Interviewer: The target is UPF0102 protein FMM68_12145 from Clostridia, possibly just one domain of it, and the binder is a 73-residue minibinder.

The target sequence is MDTKQIGEFGERAAGKYLADKGYRIIRYNFRLKMGEVDIIAQKDSCIVFVEVKTRKNNLFGEPSEYVNRNKQMRIRKAAACYTDIINNDVRFDVIEVFYEQRGAEMAVKKINHIENAF

The starting binder is NEREELRERAKELMRELRRELKRAQQNGDDPAKIDAIKTLMALILETAQTPDPATKRKEARAIRDALEEIIKQ

What does the site look like?

Designer: It is largely helical, running from target Arg69 to Ile86, with nearby strand and loop residues such as Asp89 and Met34. The binder meets it with its first and second helices. Every structure and outcome here is computed, and none rests on binding measurements.

Interviewer: What does Glu46Asp do, in the binder's second helix?

Designer: Glu46 forms a salt bridge with target Arg69 and lies against Arg76. The mutation is predicted to destabilize the complex severely, leaving no reliable binding pose. Aspartate keeps the charge but is a carbon shorter, so reach may matter here.

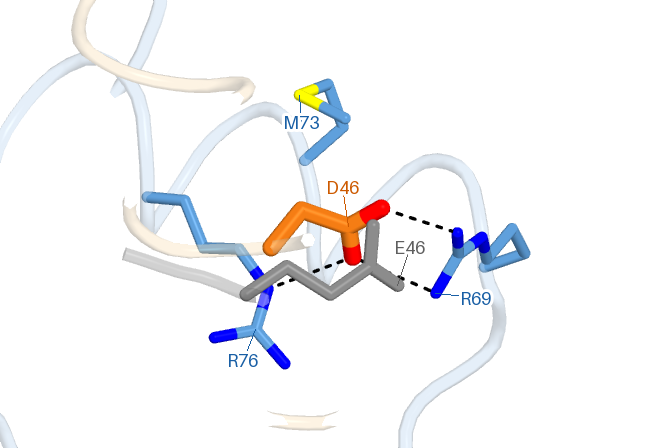
Glu46Asp is shown with target Arg69, Met73 and Arg76, with the old side chain gray, the new one orange and target residues blue, as in all the close-ups. Each close-up shows one of several predicted models, with close polar atoms joined by dashes; the text counts only contacts that most of the models share.

Interviewer: And Glu46Trp?

Designer: This replaces the same contacts with Arg69 and Arg76, and the design comes out far behind in the prediction. Its placement is uncertain, but a broad, rigid ring may not fit where a slender chain does.

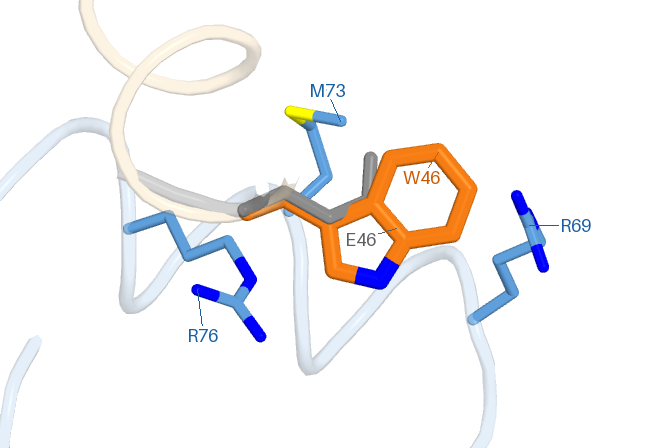
Glu46Trp is shown with target Arg69, Met73 and Arg76.

Interviewer: What about its neighbor, with Leu45Trp?

Designer: Leu45 nestles against target Ala79, Ala80 and Ile85. Tryptophan is computed to be highly unfavorable, and the binder has no dependable position. The patch is nonpolar, but probably too snug for so large a side chain.

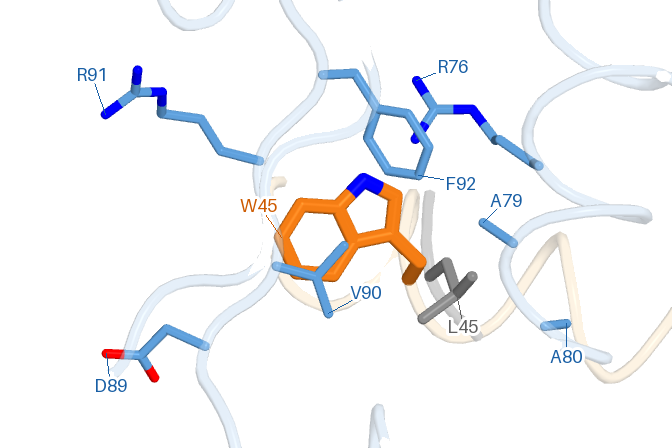
Leu45Trp is laid onto the earlier design's pose, with target Arg76, Ala79, Ala80, Asp89, Val90, Arg91 and Phe92.

Interviewer: How does Leu45Asp fare?

Designer: It swaps the leucine on that same patch for a small acid, and is expected to hurt badly. No trustworthy pose emerges. Burying a charge against alanines and isoleucine is costly, so the position seems to need both moderate size and nonpolar character.

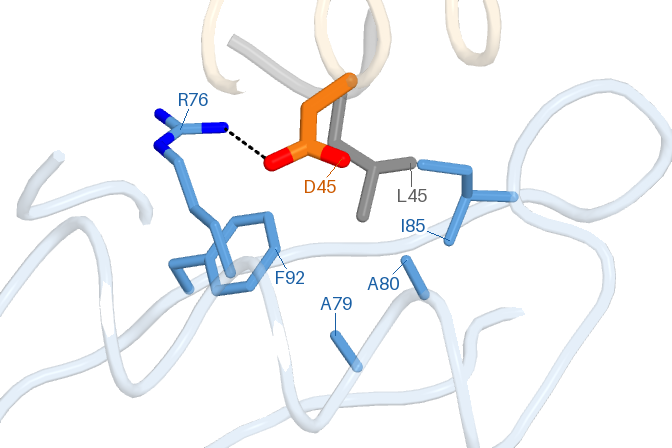
Leu45Asp is shown with target Arg76, Ala79, Ala80, Ile85 and Phe92.

Interviewer: What happens with Leu43Trp?

Designer: Leu43, also in the second helix, only grazes target Arg69 and Met73. The mutation is predicted to impair binding greatly, with no clear docking arrangement. Such light contacts explain little, though extra bulk could crowd the interface edge.

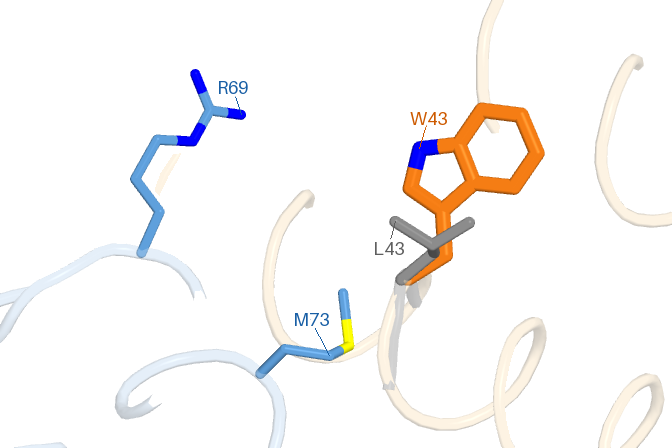
Leu43Trp is shown with target Arg69 and Met73.

Interviewer: And Gln49Asp, farther along that helix?

Designer: Gln49 hydrogen-bonds to the backbone of target Val90. The change is computed to be strongly unfavorable, and the pose becomes uncertain. Aspartate is shorter and cannot donate a side-chain hydrogen bond, and either difference might be responsible.

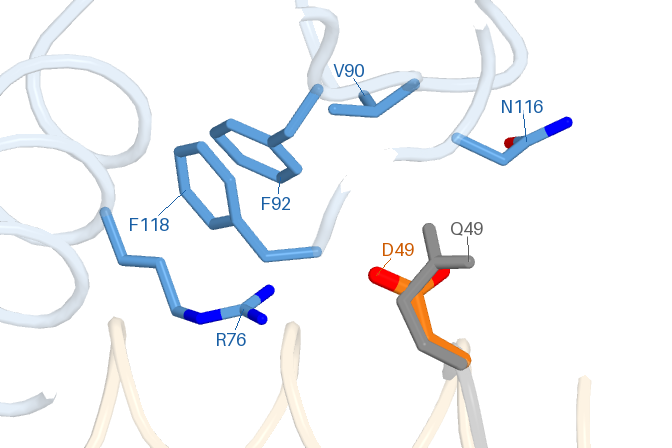
Gln49Asp is laid onto the earlier design's pose, with target Arg76, Val90, Phe92, Asn116 and Phe118.

Interviewer: In the first helix, what does Arg7Asp do?

Designer: Arg7 makes a salt bridge with target Asp89. Reversing its charge is predicted to destabilize the complex sharply. There is no reliable structure to inspect, but an acid facing another acid would plausibly turn attraction into repulsion.

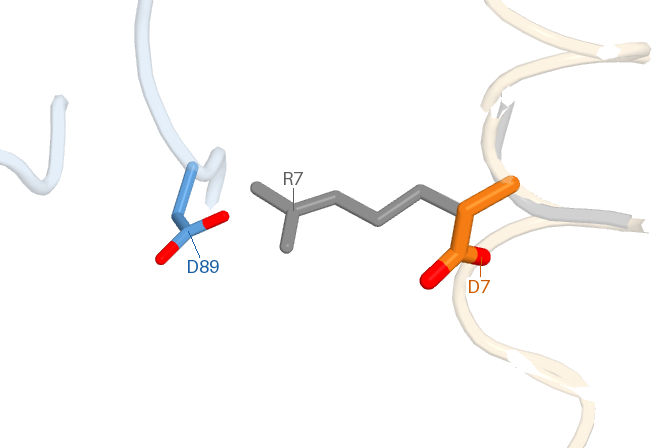
Arg7Asp is laid onto the earlier design's pose, with target Asp89.

Interviewer: What about Leu43Asn?

Designer: This again replaces the leucine that brushes target Arg69 and Met73. It is predicted to improve binding, and the design becomes the current lead. Asn43 keeps only a faint touch on Met73, so the contacts do not explain the gain. A compact polar residue may simply suit this edge better than leucine or tryptophan.

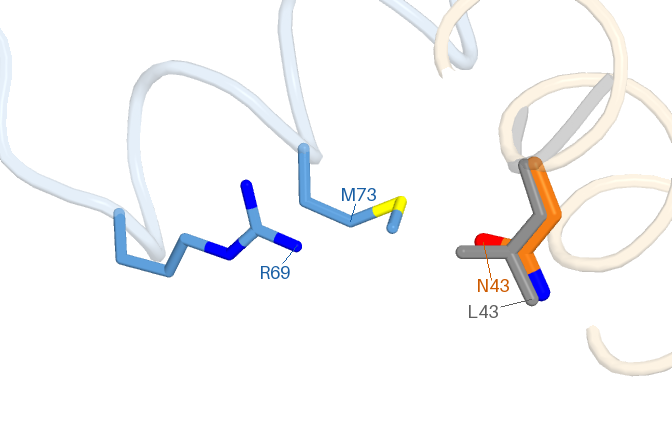
Leu43Asn is shown with target Arg69 and Met73.

Interviewer: With Asn43 carried forward, how does Met41Phe do?

Designer: Binder Met41 rests on target Ala80 from the second helix. The design falls far behind the current lead in the prediction and has no settled pose. Methionine can bend to fit a close surface, which a rigid ring may be unable to do.

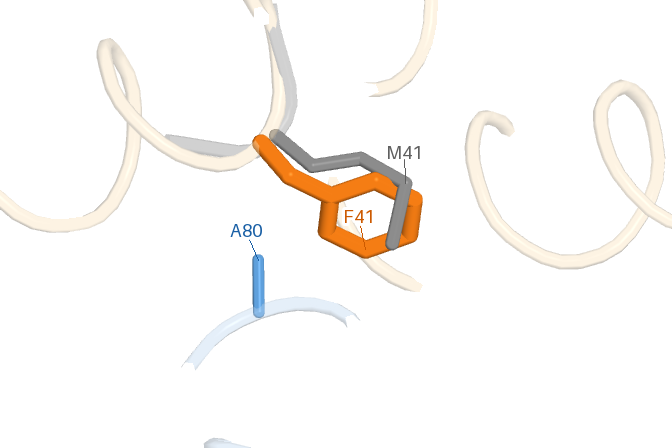
Met41Phe is laid onto the earlier design's pose, with target Ala80.

Interviewer: What does Glu46Gln change?

Designer: In the current lead, Glu46 lies against target Arg76 without the Arg69 salt bridge. The mutation is computed to be about neutral, so the lead stays. Gln46 keeps the Arg76 contact, suggesting that length matters more than charge. Elsewhere, binder Arg7 regains its bridge to target Asp89, which is absent from the lead's model.

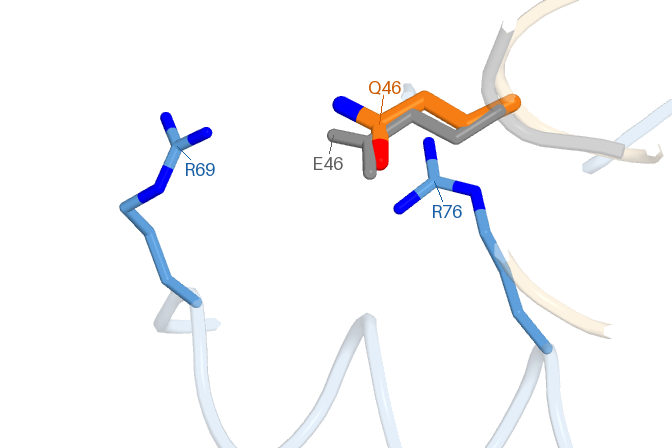
Glu46Gln is shown with target Arg69 and Arg76.

Interviewer: And Arg18Glu, in the first helix?

Designer: Arg18 hydrogen-bonds to the backbone of target Ala80 and Thr83. Glutamate is expected to hurt substantially, and the binder cannot be placed with confidence. Backbone carbonyls need a hydrogen-bond donor, and a carboxylate would probably repel them.

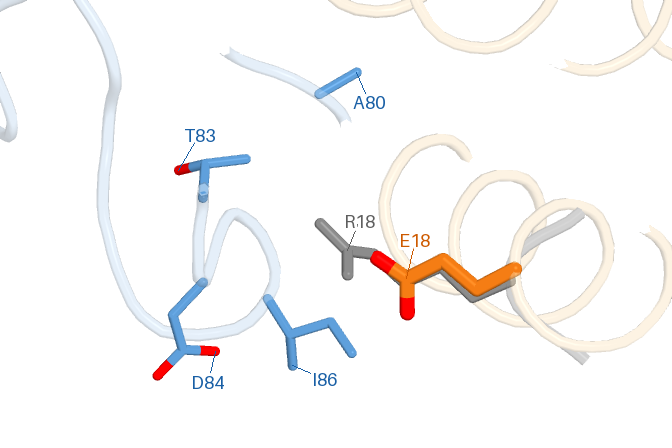
Arg18Glu is shown with target Ala80, Thr83, Asp84 and Ile86.

Interviewer: How about Thr39Val, in the second helix?

Designer: Thr39 hydrogen-bonds to target Lys77. The design comes out roughly level in the prediction and is not kept. Valine has a similar shape without the hydroxyl and only skims Lys77, while the Arg7 bridge to target Asp89 reappears. The hydrogen bond seems dispensable.

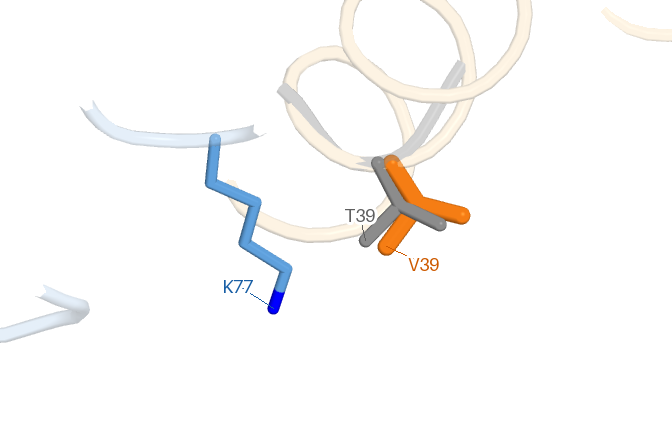
Thr39Val is shown with target Lys77.

Interviewer: What comes of Lys11Arg?

Designer: Lys11, in the first helix, leans on target Ile86. The mutation is expected to make little difference, and the lead is unchanged. Arg11 hydrogen-bonds to the Ile86 backbone instead, perhaps trading one modest contact for another.

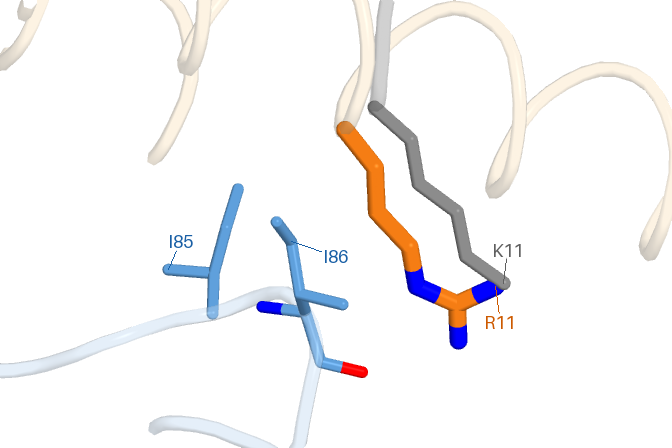
Lys11Arg is shown with target Ile85 and Ile86.

Interviewer: And Arg18His?

Designer: This replaces the arginine bonded to the target backbone at Ala80 and Thr83. Predicted binding is essentially unchanged, so Arg18 stays. His18 retains the bond to Ala80 but not to Thr83. Unlike glutamate, histidine can donate a hydrogen bond, which may be the main requirement.

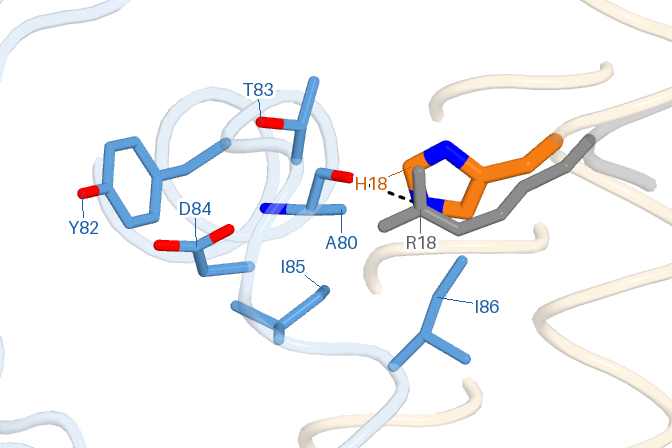
Arg18His is shown with target Ala80, Tyr82, Thr83, Asp84, Ile85 and Ile86.

Interviewer: What does Met41Tyr do?

Designer: It exchanges the methionine on target Ala80 for a ring bearing a hydroxyl. This is predicted to impair binding severely, with no credible pose. Taken with phenylalanine, it suggests too little room for an aromatic ring.

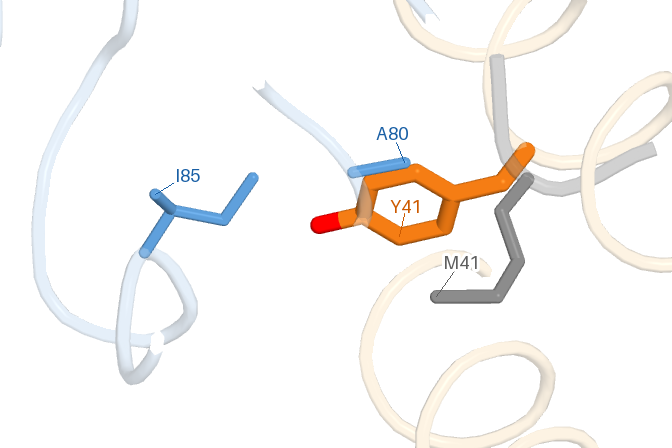
Met41Tyr is shown with target Ala80 and Ile85.

Interviewer: How does Lys38Ile fare, in the second helix?

Designer: Lys38 lies against target Met34 and Cys81. The mutation is predicted to stabilize the complex greatly, and this design becomes the current lead. Ile38 sits against Lys77 and Cys81. Elsewhere, binder Arg7 bridges to target Asp89 again, and Arg18 gains contact with target Ile86. Isoleucine probably suits the cysteine and the hydrocarbon stem of Lys77, while removing a positive charge near that lysine.

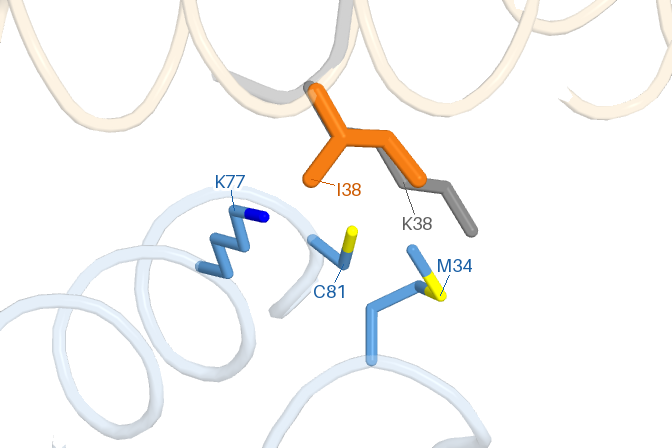
Lys38Ile is shown with target Met34, Lys77 and Cys81.

Interviewer: With Asn43 and Ile38 in place, what about Glu46Lys?

Designer: In this lead, Glu46 again has its salt bridge with target Arg69 and lies against Arg76. The reversal is computed to be roughly neutral and is not adopted. Lys46 loses the bridge but keeps the Arg76 contact. Since glutamine is also tolerated, while aspartate and tryptophan are not in the starting design, a long, flexible chain appears more important than charge.

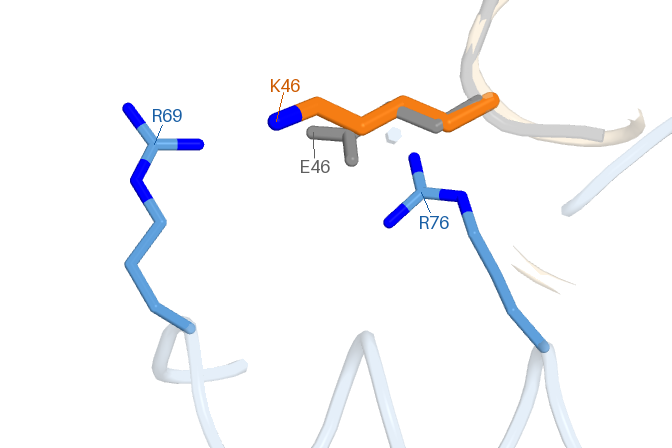
Glu46Lys is shown with target Arg69 and Arg76.

Interviewer: And Ile38Pro?

Designer: Ile38 rests against target Lys77 and Cys81. With proline, the design comes out far behind in the prediction. Pro38 touches Met34 and Lys77 but leaves Cys81. Binder Asp35 loses its salt bridge to Lys77, and Arg18 loses contact with target Ile86, although Lys11 gains it. Proline lacks the backbone hydrogen a helix uses, so it may distort this stretch as well as covering the patch less well.

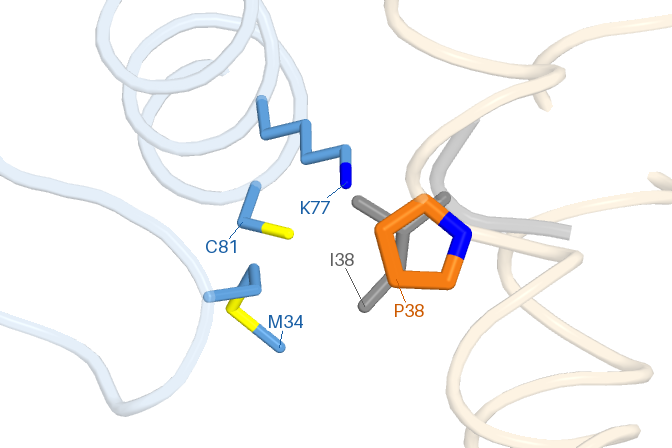
Ile38Pro is shown with target Met34, Lys77 and Cys81.

Interviewer: Which design is best overall?

Designer: The one with Lys38Ile + Leu43Asn. It comes out far ahead of the start in the prediction, with a confidently modelled interface.

Its sequence is NEREELRERAKELMRELRRELKRAQQNGDDPAKIDAIITLMANILETAQTPDPATKRKEARAIRDALEEIIKQ

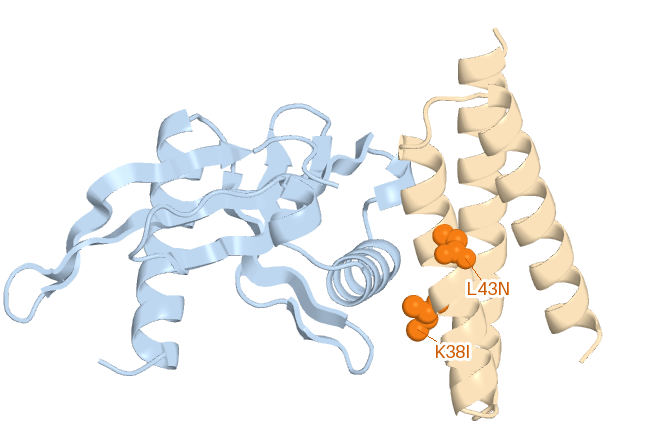
The whole final complex is shown with the target pale blue, the binder pale orange and the side chains that differ from the start as orange spheres.

Interviewer: So what does this target want from a binder?

Designer: The predictions favor nonpolar, nonaromatic side chains along the binder's second helix: Ile38 on target Lys77 and Cys81, Met41 on Ala80 and Cys81, and Leu45 on Ala79, Ala80, Ile85 and Phe92. Binder Ala42 also sits against the target helix, and Met14 and Arg15 cover Ile86, though these positions are untested.

Around that core, they favor a hydrogen-bond donor at binder position 18 for the target backbone near Ala80, Arg7 facing target Asp89, a long flexible chain at 46 and a compact polar residue at 43. Gln49 is worth keeping, and in the final model it bonds to target Arg76 and the Phe118 backbone. Positions 11 and 39 tolerate the conservative swaps tried.

They disfavor aromatic rings at binder positions 41, 43, 45 and 46, aspartate at 7, 45, 46 and 49, glutamate at 18, and proline at 38.